# A minibinder for a gamma-butyrobetaine hydroxylase-like domain

The target was the gamma-butyrobetaine hydroxylase-like N-terminal domain-containing protein from Pseudomonadota.

Target sequence: MPYPTDITLKKASRRLLISFDDGQTFDYSCEFLRVYSQSAEVTGHAPGQEKLQLDKQDVGIEAISPVGNYAIRLHFDDGHDSGLYTWERLYELGQNYQACWVDYLRRVMRAGHSHPDLTRLKKEAGK

Starting binder sequence: EEDFTLRGIAANGGAPFPLTDEDIDFLANLYLEGPDPELERVMRAMTPEERRRFERRLRRVRRRRARQ

In silico complex, binder last:
């Protein structure tokens, strides 16, 4: 399993960059990490109770805490600080970033909400 | 705002971050909040010593919550 060599937080652009020892570097928006948090607050306490996270476009990460040599804890500036992210999870999310993001946007659309990225995609499709 | 950088988490393969008492407290409280697949991954990777520390702390946190 690849291990991280560098973790860099770009606060102004709200991006998290993680380089792994296999030479890959992944770039995640803070919003992406926030809406894909696996804490019980986000995923619910039972199957089928997942909570669609909305209106997180302006959420940033205010602090990062290592948790042993296993994971990081992300402290978001909207008060969500129970998000635990193992190296395996971060690598999985990095490899599947675009597909995960498209899936999130489809869930937002099906729930009847808007998002700037959905608005852009609808305009392009209407041509 | 300023950038933040954390290096060396697994860089040399020989200087891992220990689970601190704060980490153990966080993990114990997270355990009591409900299922968390990431916590399950961490728990599977714990050394026997880390597991014993975690279990002791979990008992203490349960006792504290029972008084509230």
């Amino acid at each position: 399993m690849p291990y991280p060599t560098d973790i860099t937080l770009k606060k102004a652009s709200r991006r998290l960059l993680i380089s792994f020892d296999d030479g890959q570097t992944f770039d995640y928006s803070c919003e992406f990490l926030r809406v894909y948090s696996q804490s019980a607050e986000v995923t619910g306490h039972a199957p089928g109770q997942e909570k669609l996270q909305l209106d997180k476009q302006d959420v940033g990460i205010e602090a990062i805490s290592p948790v042993g040599n296993y994971a990081i804890r992300l402290h978001f500036d909207d008060g969500h600080d129970s998000g635990l992210y193992t190296w395996e999870r971060l690598y999985e999310l990095g490899q599947n970033y675009q597909a995960c993001w498209v899936d999130y946007l489809r869930r937002v659309m099906r729930a009847g909400h808007s998002h700037p990225d959905l608005t852009r995609l609808k305009k392009e499709a209407g041509k | 705002e300023e950038d933040f950088t954390l290096r060396g988490i697994a860089a040399n393969g020989g200087a891992p971050f220990p689970l601190t008492d704060e980490d153990i407290d966080f993990l114990a409280n997270l355990y009591l909040e409900g299922p968390d697949p990431e916590l399950e991954r961490v728990m599977r990777a714990m050394t026997p010593e880390e597991r014993r520390r975690f279990e002791r702390r979990l008992r203490r946190v349960r006792r504290r919550r029972a008084r509230q």

All structures and binding outcomes here are computational predictions, and none was measured in an assay.

## The N-terminal strand and nearby contacts

The first mutant of the binder combined D3→Y, F26→Q and L27→R. In the parent, D3 formed a salt bridge with target K10, while in helix 1, F26 rested on target R73 and S82, and L27 on target V67. The set was predicted to diminish binding sharply. No reliable bound arrangement emerged, so any explanation is tentative, but a charge pair and two hydrophobic side chains had gone at once.

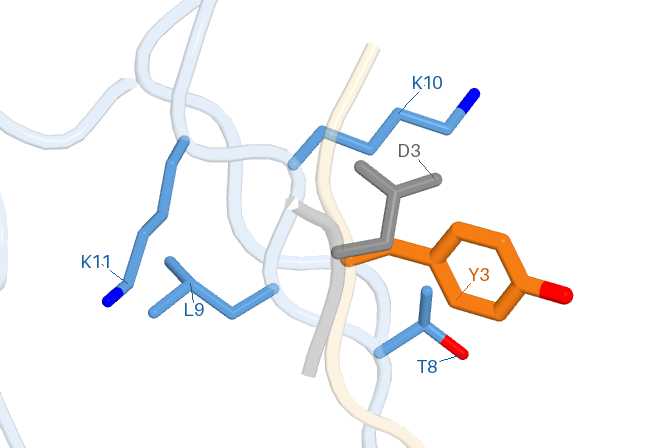
Binder D3→Y near target K10 and K11, with the old side chain gray, the new one orange and target residues blue. Dashes in these pictures mark polar contacts in a single prediction; a bond that most other predictions lack is treated as absent in the text.

E2→K, F4→I, N12→P and P16→G came next. Strand residue F4 had paired backbones with target L9 and packed against target L9 and I64; the other three, all in loops, made little or no contact. This mutant was computed to be favorable and became the parent. I4 kept the pairing and now lay against target L9 and K11, though binder A10 lost its backbone bond to target P4. Isoleucine suits strands, which may have helped, but the contacts did not explain the gain.

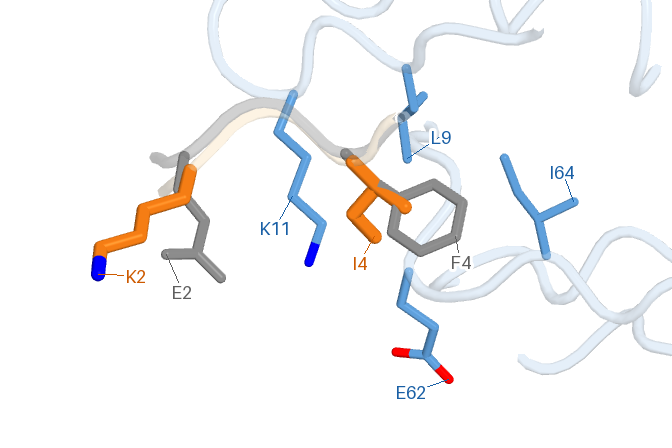
Binder F4→I and E2→K beside target L9, K11, E62 and I64.

D3→Y was then paired with E50→W, replacing the partner of target K10 and a helix 3 glutamate hydrogen-bonded to target Y70. The pair was predicted to diminish binding. Y3 still touched target K10 but could not form a salt bridge, and W50 had no lasting contact. Losing two polar interactions probably outweighed small gains at the binder's N-terminus.

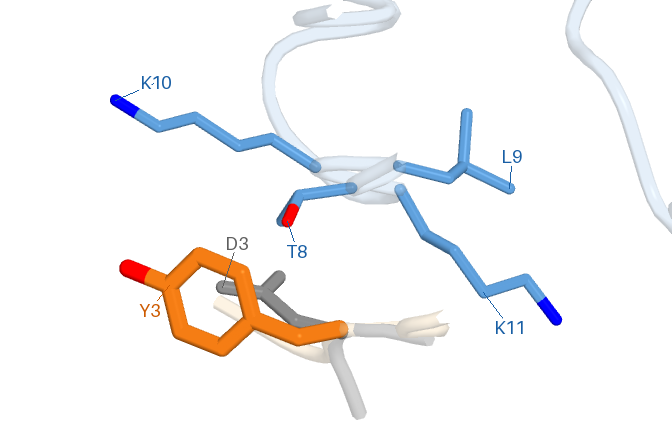
Binder D3→Y alongside target T8, L9, K10 and K11.

E1→Q and I9→P altered a residue salt-bridged to target K11 and a loop residue lying against target I7 and W87. Together they were predicted to boost binding, and both were carried forward. Q1 only grazed the target, while P9 sat against target P4 and W87. Binder A10 regained its backbone bond and reached target D21, and binder A11 met target T5. Proline may have steadied this loop, although it was not tested alone.

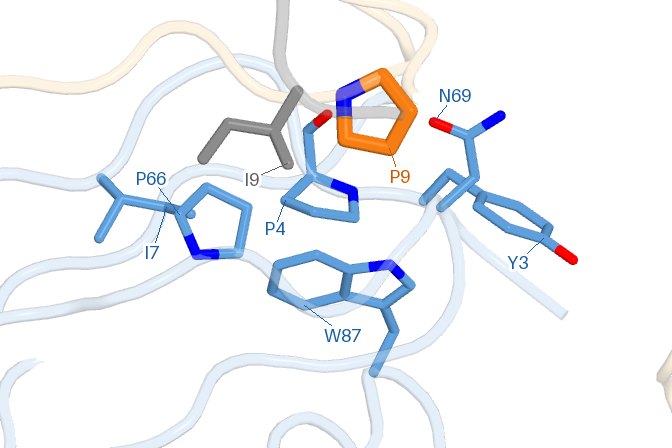
Binder I9→P among target P4, I7, P66 and W87.

L6→R and A10→L followed. L6 had paired backbones with target I7 and packed on target I7 and P66, while A10 touched target Y3, P4 and D21. The mutant was computed to be strongly unfavorable. R6 kept only the backbone bond, and L10 took over the contacts that binder P9 had made with target P4 and W87. A charge on a hydrophobic patch and a displaced loop were both plausible causes.

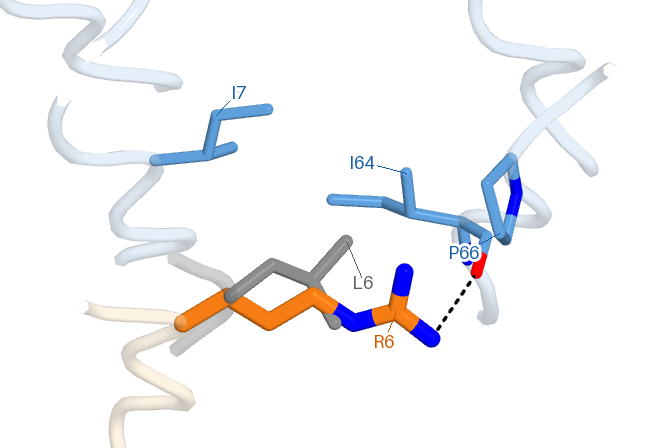
Binder L6→R facing target I7, I64 and P66.

## The helices and the loops around the strand

In the next mutant, R7→Y changed a strand residue that barely reached target T5. E38→W changed a helix 2 residue that hydrogen-bonded to the backbone and side chain of target T86 and touched target L84 and R89. The prediction was diminished binding. Y7 met target D6, and W38 lay against target Q38, E88, R89 and E92, but the T86 bonds vanished, as did the salt bridge from binder R41 to target E92. Bulk was apparently a poor replacement for the carboxylate.

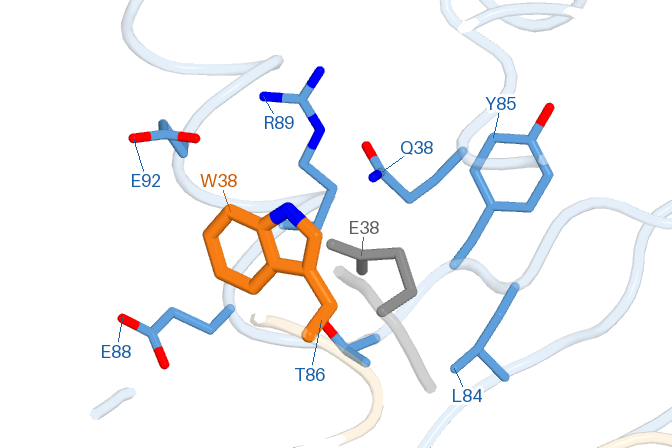
Binder E38→W with target Q38, T86, E88, R89 and E92.

P18→H and F26→L involved a loop proline that grazed target G68 and the ring resting on target R73 and S82. They were computed to be highly unfavorable. H18 stayed peripheral and L26 retained only target R73, while binder A10 and A11 lost some packing. Leucine probably covered this surface less well than phenylalanine, though losing the rigid proline may also have mattered.

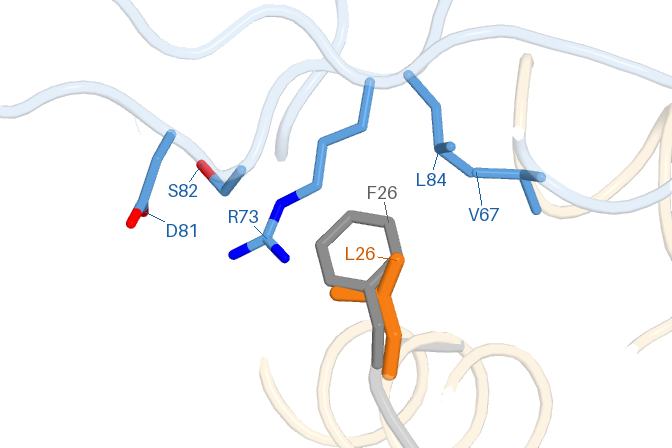
Binder F26→L near target R73, S82 and L84.

L6→N was combined with F17→R. L6 had covered target I7 and P66, and loop residue F17 had lain on target P66 and G68 with a backbone bond to target N69. Binding was predicted to diminish. R17 kept similar contacts, but N6 touched only target I64. Backbone bonds from binder positions 6, 8 and 10 disappeared, along with the D3 salt bridge, suggesting that the strand had loosened without its leucine.

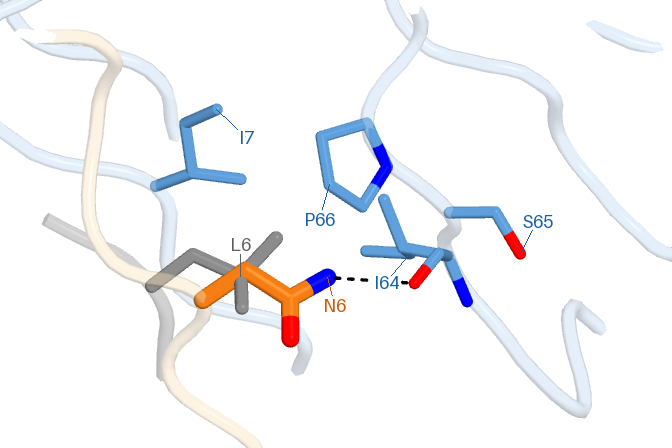
Binder L6→N beside target I7, I64, S65 and P66.

G8→K, V42→T and A45→S were tried together. G8 had made a backbone bond to target T5, and helix 2 residues V42 and A45 had packed against target Y70. This combination was computed to be very unfavorable. All three positions kept their contacts, but binder A10 and A11 lost theirs with target P4, D21 and T5. Lysine may have distorted a turn suited to glycine, and the new hydroxyls may have suited the tyrosine ring less than nonpolar groups did.

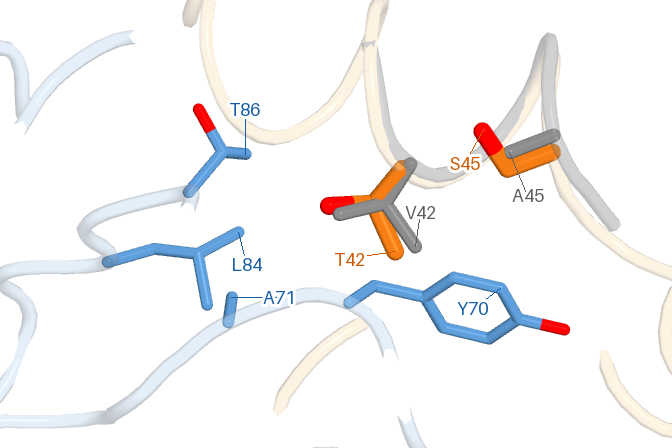
Binder V42→T and A45→S near target Y70, A71, L84 and T86.

F17→Y, E33→D and E38→D were conservative substitutions. F17 had covered target P66 and G68, E33 had made a backbone bond to target H45, and E38 had bonded to target T86. The trio was predicted to boost binding and became the parent. Those contacts all persisted, and binder F26 added target L84. Shorter acids may pay a smaller penalty for being held still, but the contacts changed too little to identify a cause.

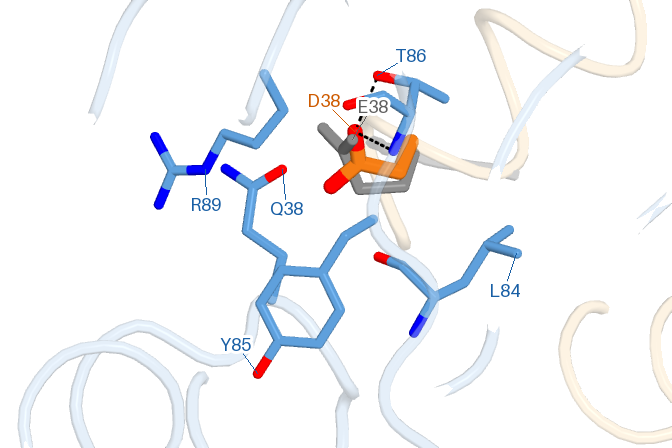
Binder E38→D with target Q38, L84, T86 and R89.

Y17→L, P35→G and R41→P were then introduced. Y17 had lain on target P66 and G68, P35 had touched target H45, and R41 had bonded to target T86 and formed salt bridges with target E88 and E92. A large loss of binding was predicted. L17 kept its contacts, whereas G35 and P41 had no lasting ones. Proline removed the charge pairs and probably disturbed helix 2 as well.

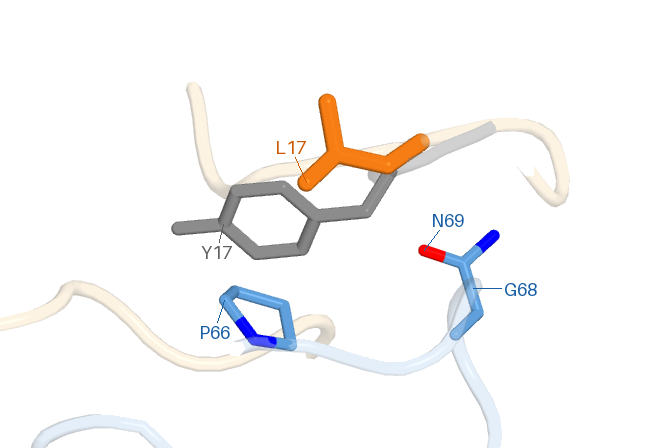
Binder Y17→L beside target P66, G68 and N69.

## The strand edge and the surface around target V67

Q1→S, D3→E, L6→K and G8→Q all fell in the N-terminal segment, where the parent residues touched target K11 and A12, K10, I7 and P66, and T5, respectively. The result was computed to be strongly unfavorable. The strand slipped by one residue, so that binder T5 and R7 took over pairing with target L9 and I7. E3 bridged to target K11, K6 lay on target T8, and S1 and Q8 made little contact. Losing the leucine anchor may have allowed the shift.

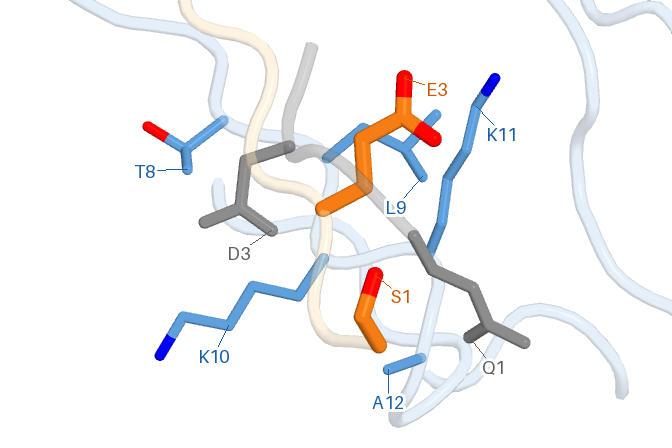
Binder D3→E and Q1→S along target T8 through A12.

Y17→I and G34→Y accompanied the reversion D38→E. Y17 had covered target P66 and G68, G34 had skimmed target A40 and H45, and D38 had bonded to target T86. The mutant was predicted to diminish binding greatly. I17 lost target P66, Y34 met target A40, and E38 kept the T86 bonds. Since glutamate had served in earlier parents, the missing ring or loop glycine seemed the likelier cause.

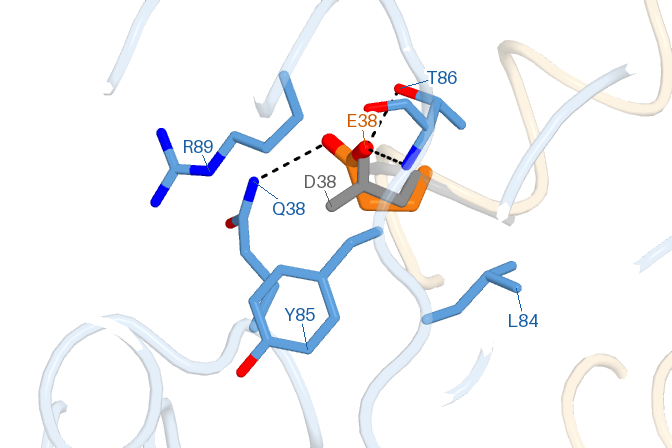
Binder D38→E near target Q38, L84, T86 and R89.

Y17→Q was paired with D23→W, replacing the ring on target P66 and G68 and a helix 1 residue touching target V67. This was computed to be markedly unfavorable. W23 reached target S65 and R73 and bonded to the backbone of target P66, but Q17 kept only its backbone bond, and binder L6 left target I7 and P66. The added contacts apparently could not repay the lost packing.

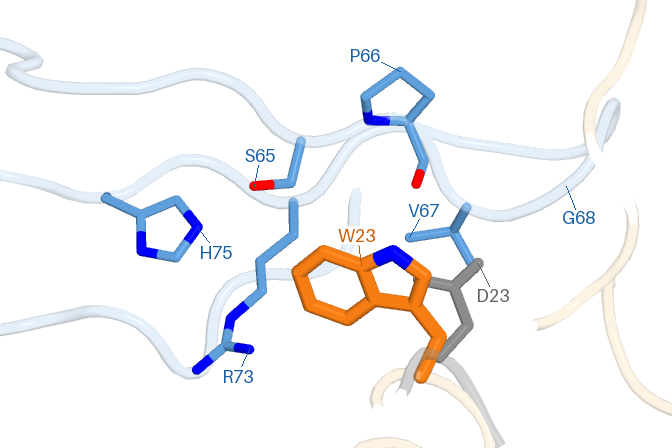
Binder D23→W among target S65, P66, V67 and R73.

## The loops flanking helix 1

P18→R and D33→Y changed the proline skimming target G68 and the residue whose backbone bonded to target H45. Predicted binding was greatly diminished. R18 remained peripheral, and Y33 kept the bond and added target A40, while binder L6 and P9 lost target P66 and N69, respectively. The local contacts explained little, though both mutants lacking P18 fared poorly, consistent with a role in shaping the loop.

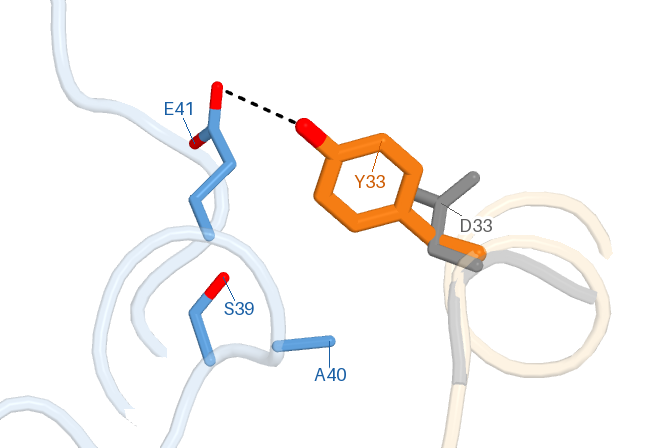
Binder D33→Y beside target S39, A40 and E41.

L19→A and P35→I replaced a leucine spanning target V67, G68 and Y70 and the proline against target H45. The pair was computed to be highly unfavorable. A19 barely reached the target, and I35, like glycine before it, held no steady contact. Alanine probably left a hydrophobic gap, and the loop at position 35 may have depended on proline's shape.

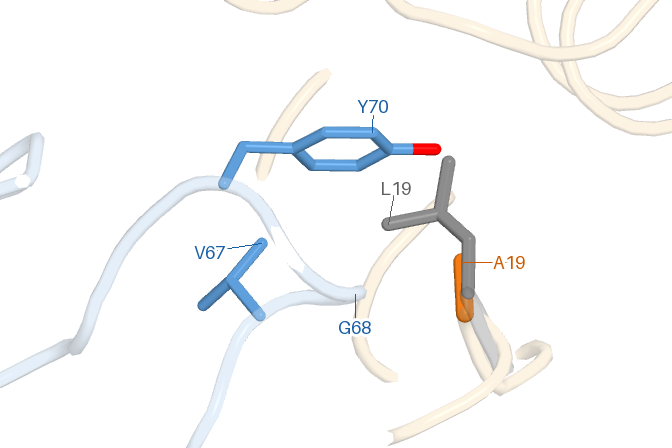
Binder L19→A facing target V67, G68 and Y70.

F26→H and D36→Y altered the ring on target R73, S82 and L84 and a loop residue that grazed target Q38 and S39. They were predicted to diminish binding. H26 hydrogen-bonded to target R73 but lost target L84, and Y36 bonded to the backbones of target S82 and L84. Meanwhile binder R41 left target T86, so the new bonds seem to have come at the expense of established contacts.

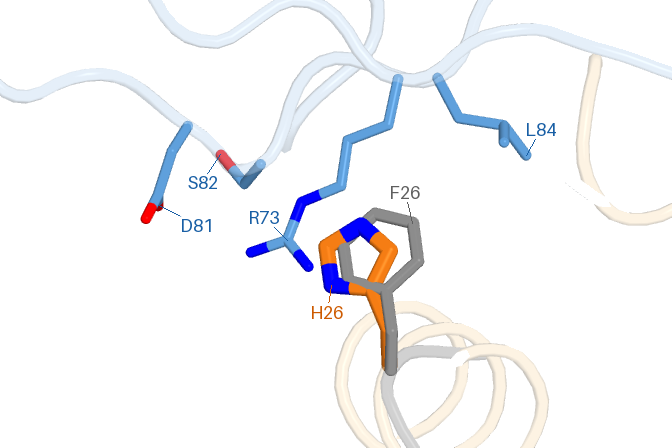
Binder F26→H with target R73, D81, S82 and L84.

## What the target wants from a binder

The best design carried E1→Q, E2→K, F4→I, I9→P, N12→P, P16→G, F17→Y, E33→D and E38→D. It was predicted to bind far better than the starting design, with a confidently modelled interface.

Final binder sequence: QKDITLRGPAAPGGAGYPLTDEDIDFLANLYLDGPDPDLERVMRAMTPEERRRFERRLRRVRRRRARQ

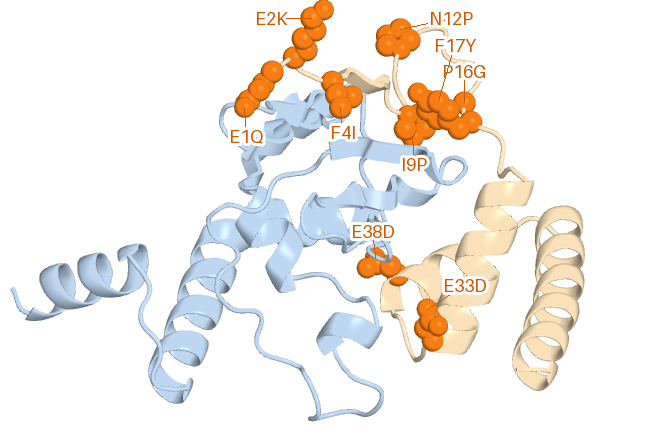
The final complex, with the target pale blue, the binder pale orange and side chains that differ from the start as orange spheres.

Because substitutions always came in groups, preferences at single positions remain inferences. The predictions favor a binder strand paired with target T5, I7 and L9, with an acid at position 3 for target K10, hydrophobic residues at 4 and 6, and a compact G8–P9–A10 loop near target P4 and W87.

Across the middle, they favor an aromatic residue at binder position 17 over target P66 and G68, leucine at 19 and 27 against target V67, and phenylalanine at 26 on target R73, S82 and L84. Target Y70 was best served by nonpolar V42 and A45 and a hydrogen bond from E50. The polar edge suited a short acid at binder position 38 for target T86 and arginine at 41 for target E88 and E92.

The predictions argue against polar residues at binder position 6, replacing G8, P18 or P35, shrinking L19, putting proline at 41, and adding bulky aromatics that gain contacts while displacing existing ones.